Q: The target is a lipocalin-like domain-containing protein from Sphingobacterium: MRSISKLLTCLACFVCAGCSKETSNQNRYLEGSYSGKFIVNYKNQDQTFTGDVTVRFKADSFFCTANKNRFPAGGSGTYKIVGDQIIFKDKNIWTADFDWALILNYDYTYSFDGKDLNLSKAPYQNNSYIYKLTKD

The starting binder is a nanobody, numbered sequentially along its chain: EVQLVESGGGLVQPGGSLRLSCAASGFYLGPFSTSWVRQAPGKGLEWIGRIDFRGTTSYNPSLQSLVTISRDNSKNTLYLQMNSLRAEDTATYYCARLYPTSGDEYDYWGQGTTVTVSS

In silico complex, binder last:
């Protein structure tokens, strides 16, 4: 796998997380099933794509559905809430050449009001990856 | 429903040029890698080339001087431009989507479009 250096680069984008207060966020789990839209804007190509998605949470585990269109590509594993970030650790193996940001994996800025859950990829990409979800 | 539909095949004279199209429906081409593959009569599959989600192309070295792959994401369509065609380029041409999970390299194939190079 030639992507190891790129994974390290992605983790370096969140180096300030070394100051995180994990203990302040350990009790915040998202329970249940959330459905809505996955929205991607490829700004360099001025294109926006939208897909249907359901994400289920149970304790520290998540499962993101993958439809035949693979938009999003899916994901499953564990997650953690740290400050205003939710960090997903996908446990699947991915081998094809595709936009890996379609996988629900790594860091998202999140907002949650008990019903509406919004996830947004970290800044500095010229693309935008958003989950706009509502509790089922 | 996920579909890939090739078109643009036909009869062409040696030395001629032809542009094939692959229209996708039920999924977006842009985020995925898509390949052109061909099969000459009585022969196995031969990989022609691929375009990835960044728009980067890679080609079978034996064909790279004859072919160009491009993609128009606004039309959700993949193209194969072929030049200086020879009799041995007679084949059925397919487009195929690379599957992002383990197991299968290609999960959807088109029906193919036939190119015949003959004088």
């Amino acid at each position: 796998m030639r992507s190891i250096s790129k994974l390290l680069t992605c983790l370096a984008c969140f180096v300030c997380a070394g100051c995180s207060k994990e203990t302040s966020n350990q009790n915040r789990y998202l329970e249940g099933s959330y459905s809505g839209k996955f929205i991607v804007n490829y700004k360099n190509q001025d294109q926006t794509f939208t897909g249907d998605v359901t994400v289920r949470f149970k304790a520290d585990s998540f499962f993101c559905t993958a439809n035949k269109n693979r938009f999003p590509a899916g994901g499953s594993g564990t997650y953690k809430i740290v400050g205003d970030q939710i960090i997903f650790k996908d446990k699947n193996i991915w081998t094809a050449d595709f936009d890996w940001a379609l996988i629900l994996n790594y860091d998202y800025t999140y907002s949650f009001d008990g019903k509406d859950l919004n996830l947004s990829k970290a800044p500095y990409q010229n693309n935008s990856y958003i989950y706009k979800l509502t509790k089922d | 429903e996920v579909q890939l539909v090739e078109s643009g095949g036909g009869l062409v004279q040696p030395g001629g040029s032809l542009r094939l199209s692959c229209a996708a429906s039920g999924f977006y081409l842009g985020p995925f890698s898509t390949s052109w593959v061909r099969q000459a009569p009585g022969k196995g599959l031969e990989w022609i080339g691929r375009i990835d989600f960044r728009g980067t192309t890679s080609y079978n070295p034996s064909l790279q001087s004859l072919v160009t792959i491009s993609r128009d994401n606004s039309k959700n369509t993949l193209y194969l431009q072929m030049n200086s065609l020879r009799a041995e380029d007679t084949a059925t041409y397919y487009c195929a989507r690379l599957y992002p999970t383990s197991g299968d390299e290609y999960d959807y194939w088109g029906q193919g479009t036939t190119v015949t190079v003959s004088s």

A: All structures and binding effects here are model predictions, not experimental findings.

Q: Does Tyr108→Ile in the binder confer improved recognition of the target?

A: Yes, predicted recognition improves. This CDR3 position only grazes the target's Lys68 with either side chain, so the contacts don't explain the gain. The variant becomes the working design, on which further substitutions are made and judged.

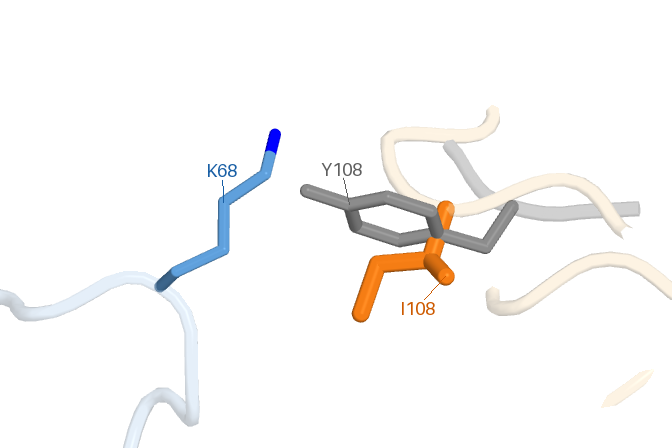
Tyr108→Ile beside target Lys68, with the old side chain gray, the new one orange and the target blue. In every panel, a dashed line is a polar contact in that particular model; some don't hold up in repeat predictions, and the text doesn't count them.

Q: Say what Pro31→Phe does to the interaction with the target.

A: It greatly loosens the modelled interaction. In CDR1, Pro31 rests against target Phe71 and Leu102 and shares a backbone hydrogen bond with target Asp99. With phenylalanine, no reliable pose emerges. A compact, rigid residue may suit this hydrophobic spot better, and proline stays.

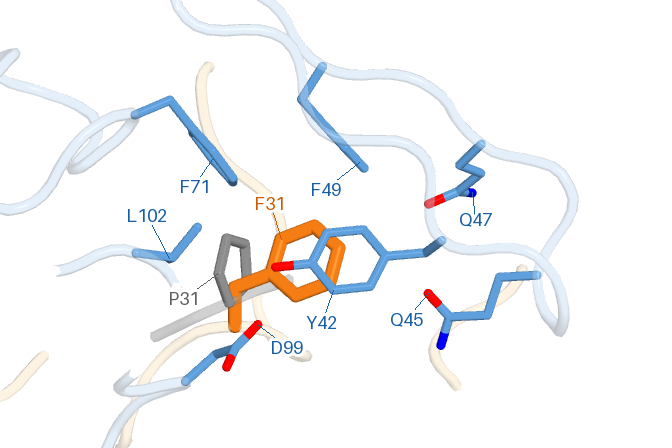
Pro31→Phe among target residues including Tyr42, Phe49, Phe71, Asp99 and Leu102.

Q: What's the binding verdict on Pro31→Trp/Phe53→Lys?

A: Unfavorable: much weaker predicted binding. Besides replacing that proline, the pair removes a CDR2 ring lying against target Asp97, Phe98 and Asp99. The variant cannot be placed with confidence, and neither substitution can be blamed alone. Both are dropped.

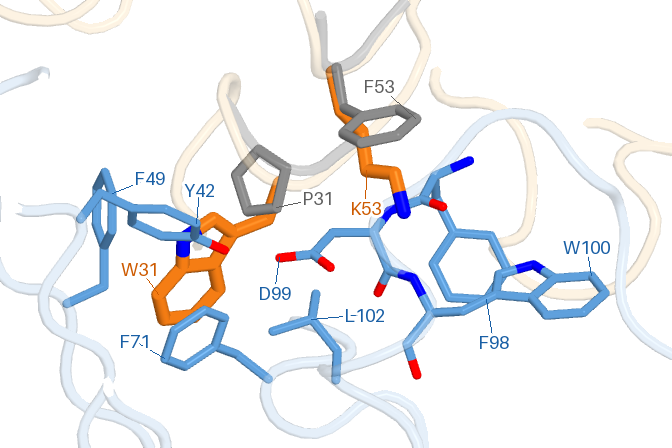
Pro31→Trp/Phe53→Lys laid onto the earlier design's pose, near target Phe71, Phe98, Asp99 and Leu102.

Q: Does Tyr28→Val/Tyr99→Trp reduce binding to the target?

A: Yes, it sharply reduces computed binding. Tyr28 in CDR1 contacts target Phe49, while Tyr99 in CDR3 leans on target Arg70 and hydrogen-bonds to it. The new pose is too uncertain to show what replaces these contacts or which substitution matters, and the working design is unchanged.

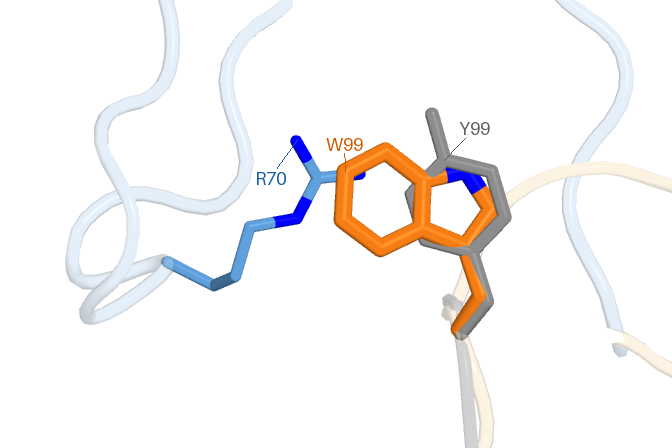
The Tyr99→Trp substitution beside target Arg70.

Q: Should I expect Asp107→Ser to leave binding intact, or change it?

A: Expect a change, much for the worse. Asp107 in CDR3 only brushes target Lys68 and Arg70, yet the serine variant has no dependable pose. A negative charge near those basic residues may help, though such slight contacts don't account for the size of the loss. Aspartate stays.

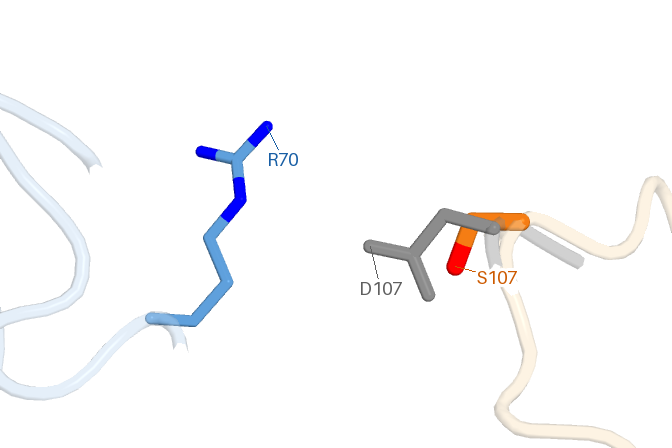
Asp107→Ser laid onto the earlier design's pose, with target Arg70.

Q: Would you expect Tyr99→Asn to loosen this binder's hold on the target?

A: No, it is predicted to tighten it greatly. Tyrosine's contacts with target Arg70 disappear, and asparagine merely skims target Thr95, but the binder's neighboring Leu98 now meets target Asp97. Removing the ring may let CDR3 settle more comfortably. Asn99 joins the working design.

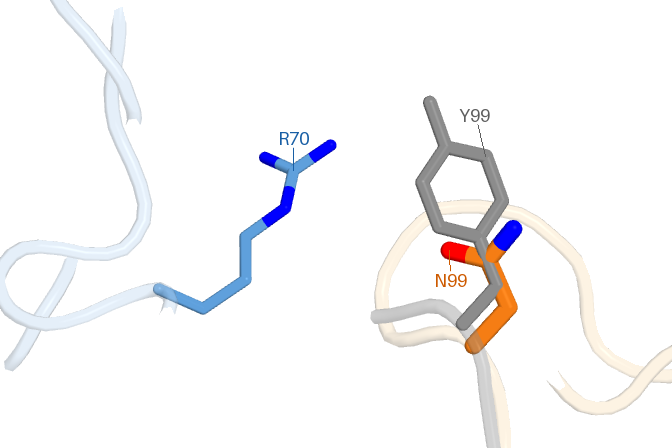
Tyr99→Asn beside target Arg70.

Q: Does Arg97→Ile confer improved recognition of the target?

A: No, modelled recognition worsens considerably. The binder's Arg97, in CDR3, hydrogen-bonds to the backbone of target Lys68 and Asn69 and lies along target Arg70 despite their like charges. An isoleucine side chain cannot make those bonds, which probably explains the loss. New contacts, including a salt bridge from binder Asp107 to target Arg70, don't compensate, so arginine stays.

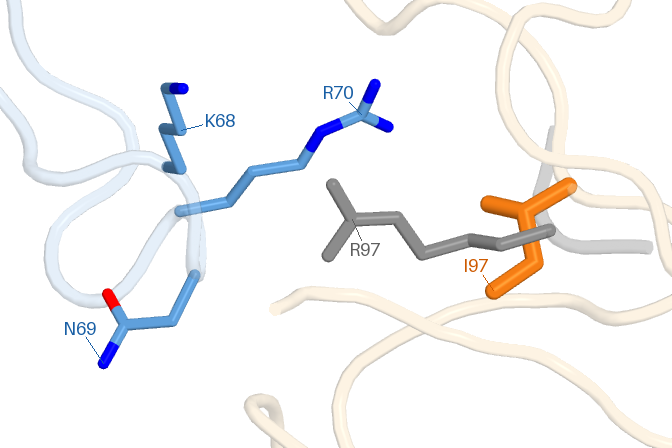
Arg97→Ile with target Lys68, Asn69 and Arg70.

Q: Say what Arg54→Gly does to the interaction.

A: Nothing notable; the predicted interaction holds. Neither residue at this CDR2 position steadily contacts the target. Shifts elsewhere may cancel out: for example, binder Arg50 loses its salt bridge to target Asp97, while the backbone of binder Gly103 gains a hydrogen bond to target Thr95. The substitution isn't kept.

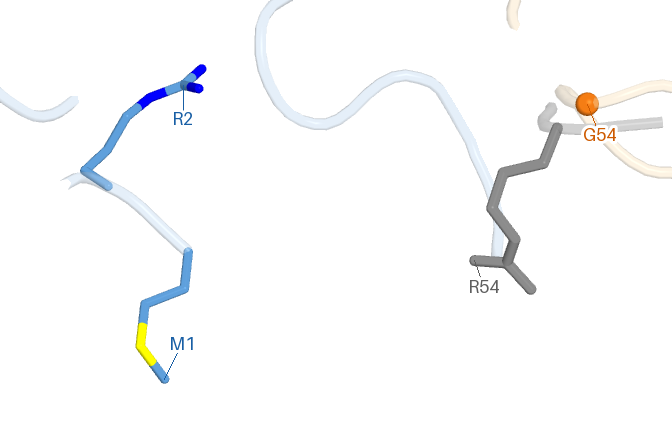
Arg54→Gly with target Met1 and Arg2.

Q: What's the binding verdict on Phe32→Gly?

A: Unfavorable: far weaker computed binding. This CDR1 ring nestles against target Arg70, Phe98 and Leu102. Glycine has no side chain to fill that space and makes the loop more flexible, either of which could explain why no trustworthy pose appears. Phe32 remains.

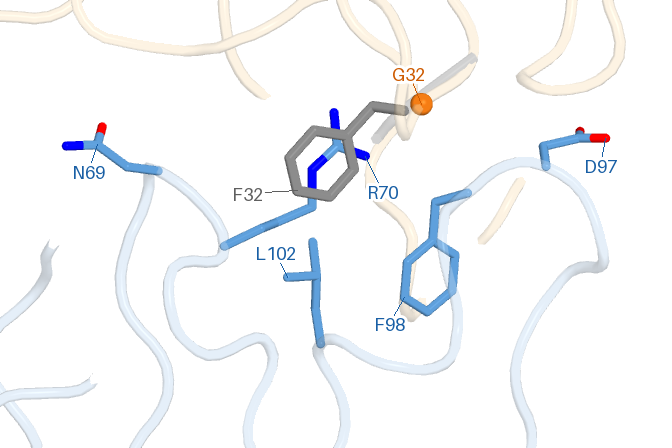
Phe32→Gly with target Asn69, Arg70, Asp97, Phe98 and Leu102.

Q: Does Tyr28→Glu/Ser102→Met reduce binding to the target?

A: Yes, predicted binding falls. Glu28 still meets target Phe49, and in CDR3, Met102 reaches target Ile93 where serine only grazed target Thr95. A carboxylate is plausibly a poorer partner for Phe49 than an aromatic ring, but the two effects can't be separated. Neither substitution is carried forward.

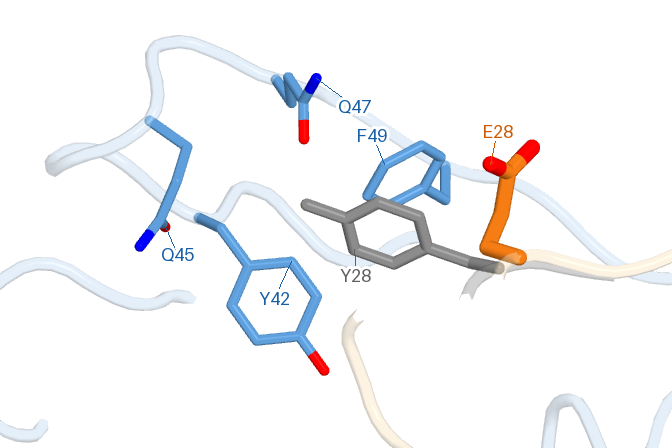
The Tyr28→Glu substitution with target Tyr42, Gln45, Gln47 and Phe49.

Q: Should I expect Ser33→Gly to leave binding intact, or change it?

A: Expect a change for the better. This CDR1 position gives up its packing against target Asp97 but keeps their backbone hydrogen bond, and binder Phe53 gains a backbone bond to the same residue. Losing the side chain may let the backbones fit more closely. Gly33 enters the working design.

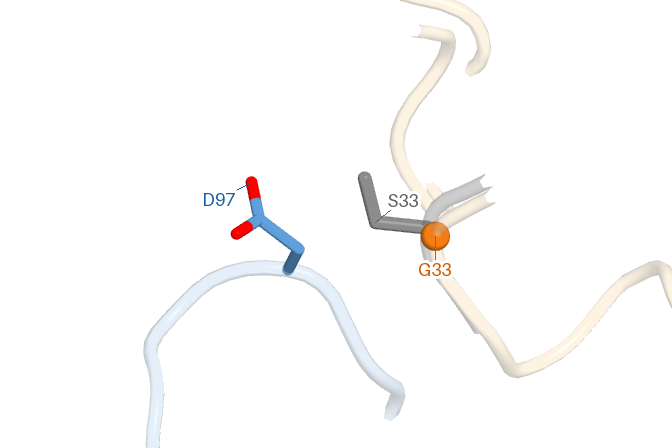
Ser33→Gly beside target Asp97.

Q: Would you expect Asn99→Phe to loosen this binder's hold?

A: Yes, the modelled hold loosens markedly. The backbone of Asn99 now hydrogen-bonds to target Thr95. Phenylalanine loses that bond and presses against target Arg70, Ala73, Trp94 and Phe98. As with tyrosine, a ring here may disturb the loop's seating even while touching more of the target. Asn99 stays.

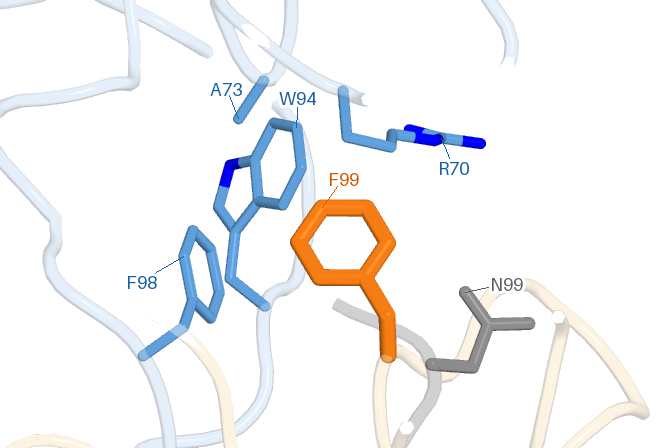
Asn99→Phe with target Arg70, Ala73, Trp94 and Phe98.

Q: Does Thr101→Arg/Ser102→Pro confer improved recognition of the target?

A: Yes, computed recognition improves. In CDR3, Arg101 preserves threonine's contact with target Trp94 and adds a hydrogen bond to the backbone of target Ile93, although it approaches the target's positively charged Arg70. Pro102 sits against Ile93, which serine hardly reached, and may stiffen the loop. The credit belongs to the pair, and both join the working design.

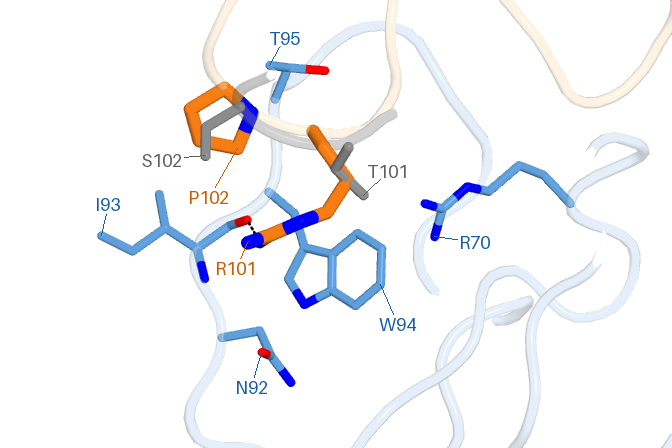
Thr101→Arg/Ser102→Pro with target Arg70, Asn92, Ile93, Trp94 and Thr95.

Q: Say what Tyr28→Phe does to the interaction.

A: Nothing notable; the interaction is predicted to hold. The hydrogen bond to the backbone of target Thr50 goes, while the ring still lies against target Phe49 and Phe71. That suggests the ring matters more than its hydroxyl. The working design keeps tyrosine.

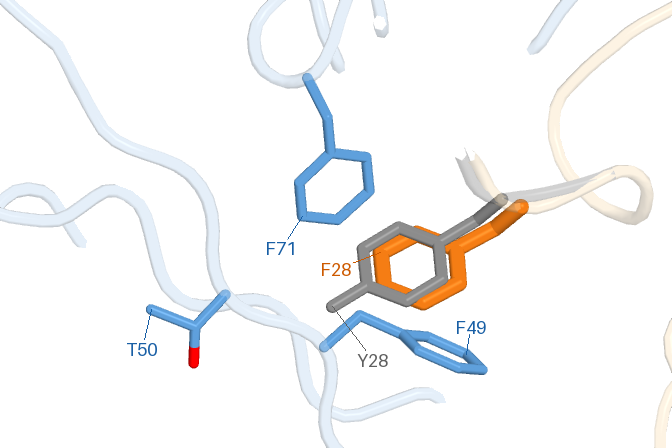
Tyr28→Phe with target Phe49, Thr50 and Phe71.

Q: What's the binding verdict on Gly26→Asp?

A: Indifferent: no real change in predicted binding. Either residue at this CDR1 position makes only glancing contact with target Asn69, so there seems little to gain or disturb. Glycine stays.

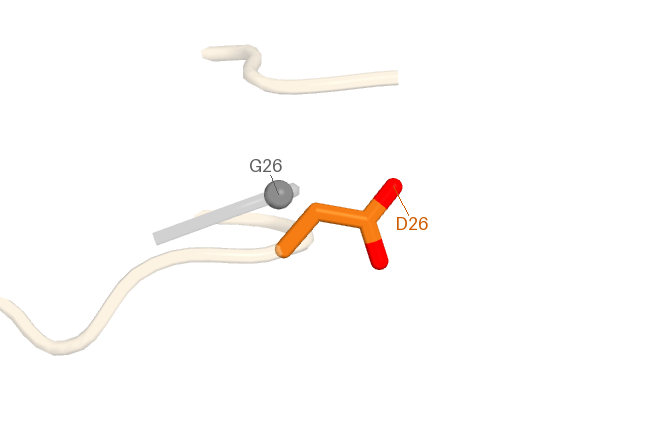
Gly26→Asp, with no target residue close enough to be drawn.

Q: Does Phe32→Leu/Phe53→Val reduce binding to the target?

A: Yes, modelled binding drops steeply. Leu32 still touches target Arg70 and Phe98 but no longer reaches Leu102. Val53 retains only target Phe98, losing the packing against Asp97 and Asp99 and the backbone bond to Asp97. Smaller hydrophobic side chains apparently underfill this surface, though each one's share is unknown. Both rings stay.

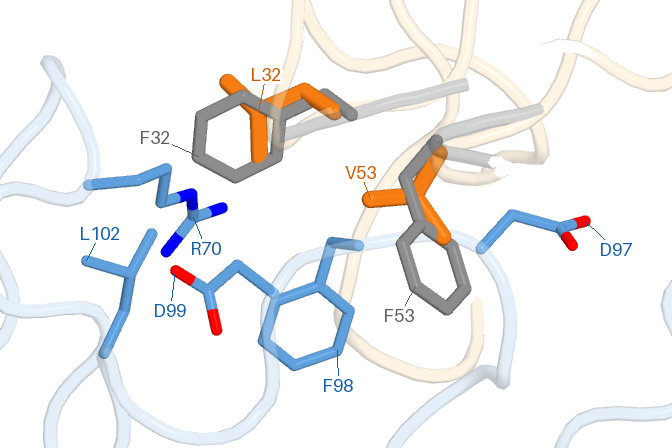
Phe32→Leu/Phe53→Val, the old binder laid onto the new pose, with target Arg70, Asp97, Phe98, Asp99 and Leu102.

Q: Should I expect Pro31→Lys to leave binding intact, or change it?

A: Expect a large change for the worse. In the working design, Pro31 is tucked among target Tyr42, Phe49, Phe71 and Leu102. Lysine keeps only Tyr42 of these, although it touches target Asp99 and preserves the backbone bond there. Binder Arg50 and Phe53 also lose their bonds to target Asp97. Together with the aromatic replacements, this suggests a site shaped for something compact and nonpolar. Proline is retained.

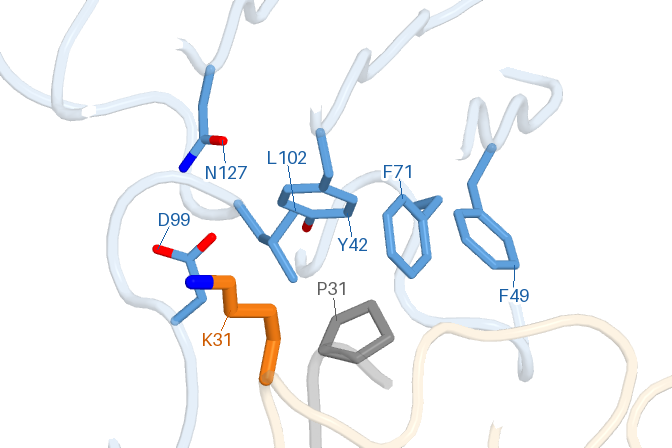
Pro31→Lys with target Tyr42, Phe49, Phe71, Asp99, Leu102 and Asn127.

Q: Which design comes out best overall?

A: The one carrying Ser33→Gly/Tyr99→Asn/Thr101→Arg/Ser102→Pro/Tyr108→Ile. It is predicted to bind far better than the starting nanobody, with a confidently modelled interface.

Its sequence is: EVQLVESGGGLVQPGGSLRLSCAASGFYLGPFGTSWVRQAPGKGLEWIGRIDFRGTTSYNPSLQSLVTISRDNSKNTLYLQMNSLRAEDTATYYCARLNPRPGDEYDIWGQGTTVTVSS

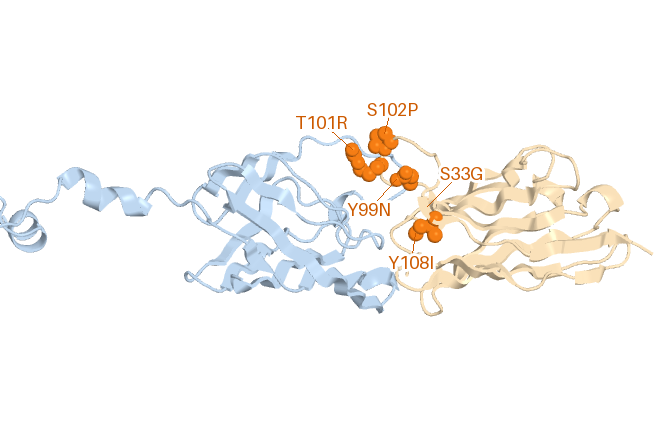
The whole final complex, with the target pale blue, the binder pale orange and side chains that differ from the start as orange spheres.

Q: What does this target want from a binder?

A: The predictions favor a close hydrophobic fit from CDR1: an aromatic ring at 28 against target Phe49 and Phe71, proline at 31 in the neighboring aromatic cluster, and phenylalanine at 32 against target Arg70, Phe98 and Leu102. Around target Asp97, they favor glycine at 33 and backbone pairing. Phenylalanine at 53 probably helps there too, although it is only ever replaced alongside another residue.

In CDR3, they favor arginine at 97 to bond with the target's backbone, aspartate at 107, a small polar asparagine at 99, and the Arg101 and Pro102 pair against target Ile93 and Trp94. Isoleucine is preferred to tyrosine at 108 for no evident reason, while positions 26 and 54 tolerate the substitutions tried.

They argue against large side chains at 31, aromatic rings at 99, stripping the side chain from 32, shrinking 32 and 53 together, and giving up the binder's Arg97 or Asp107.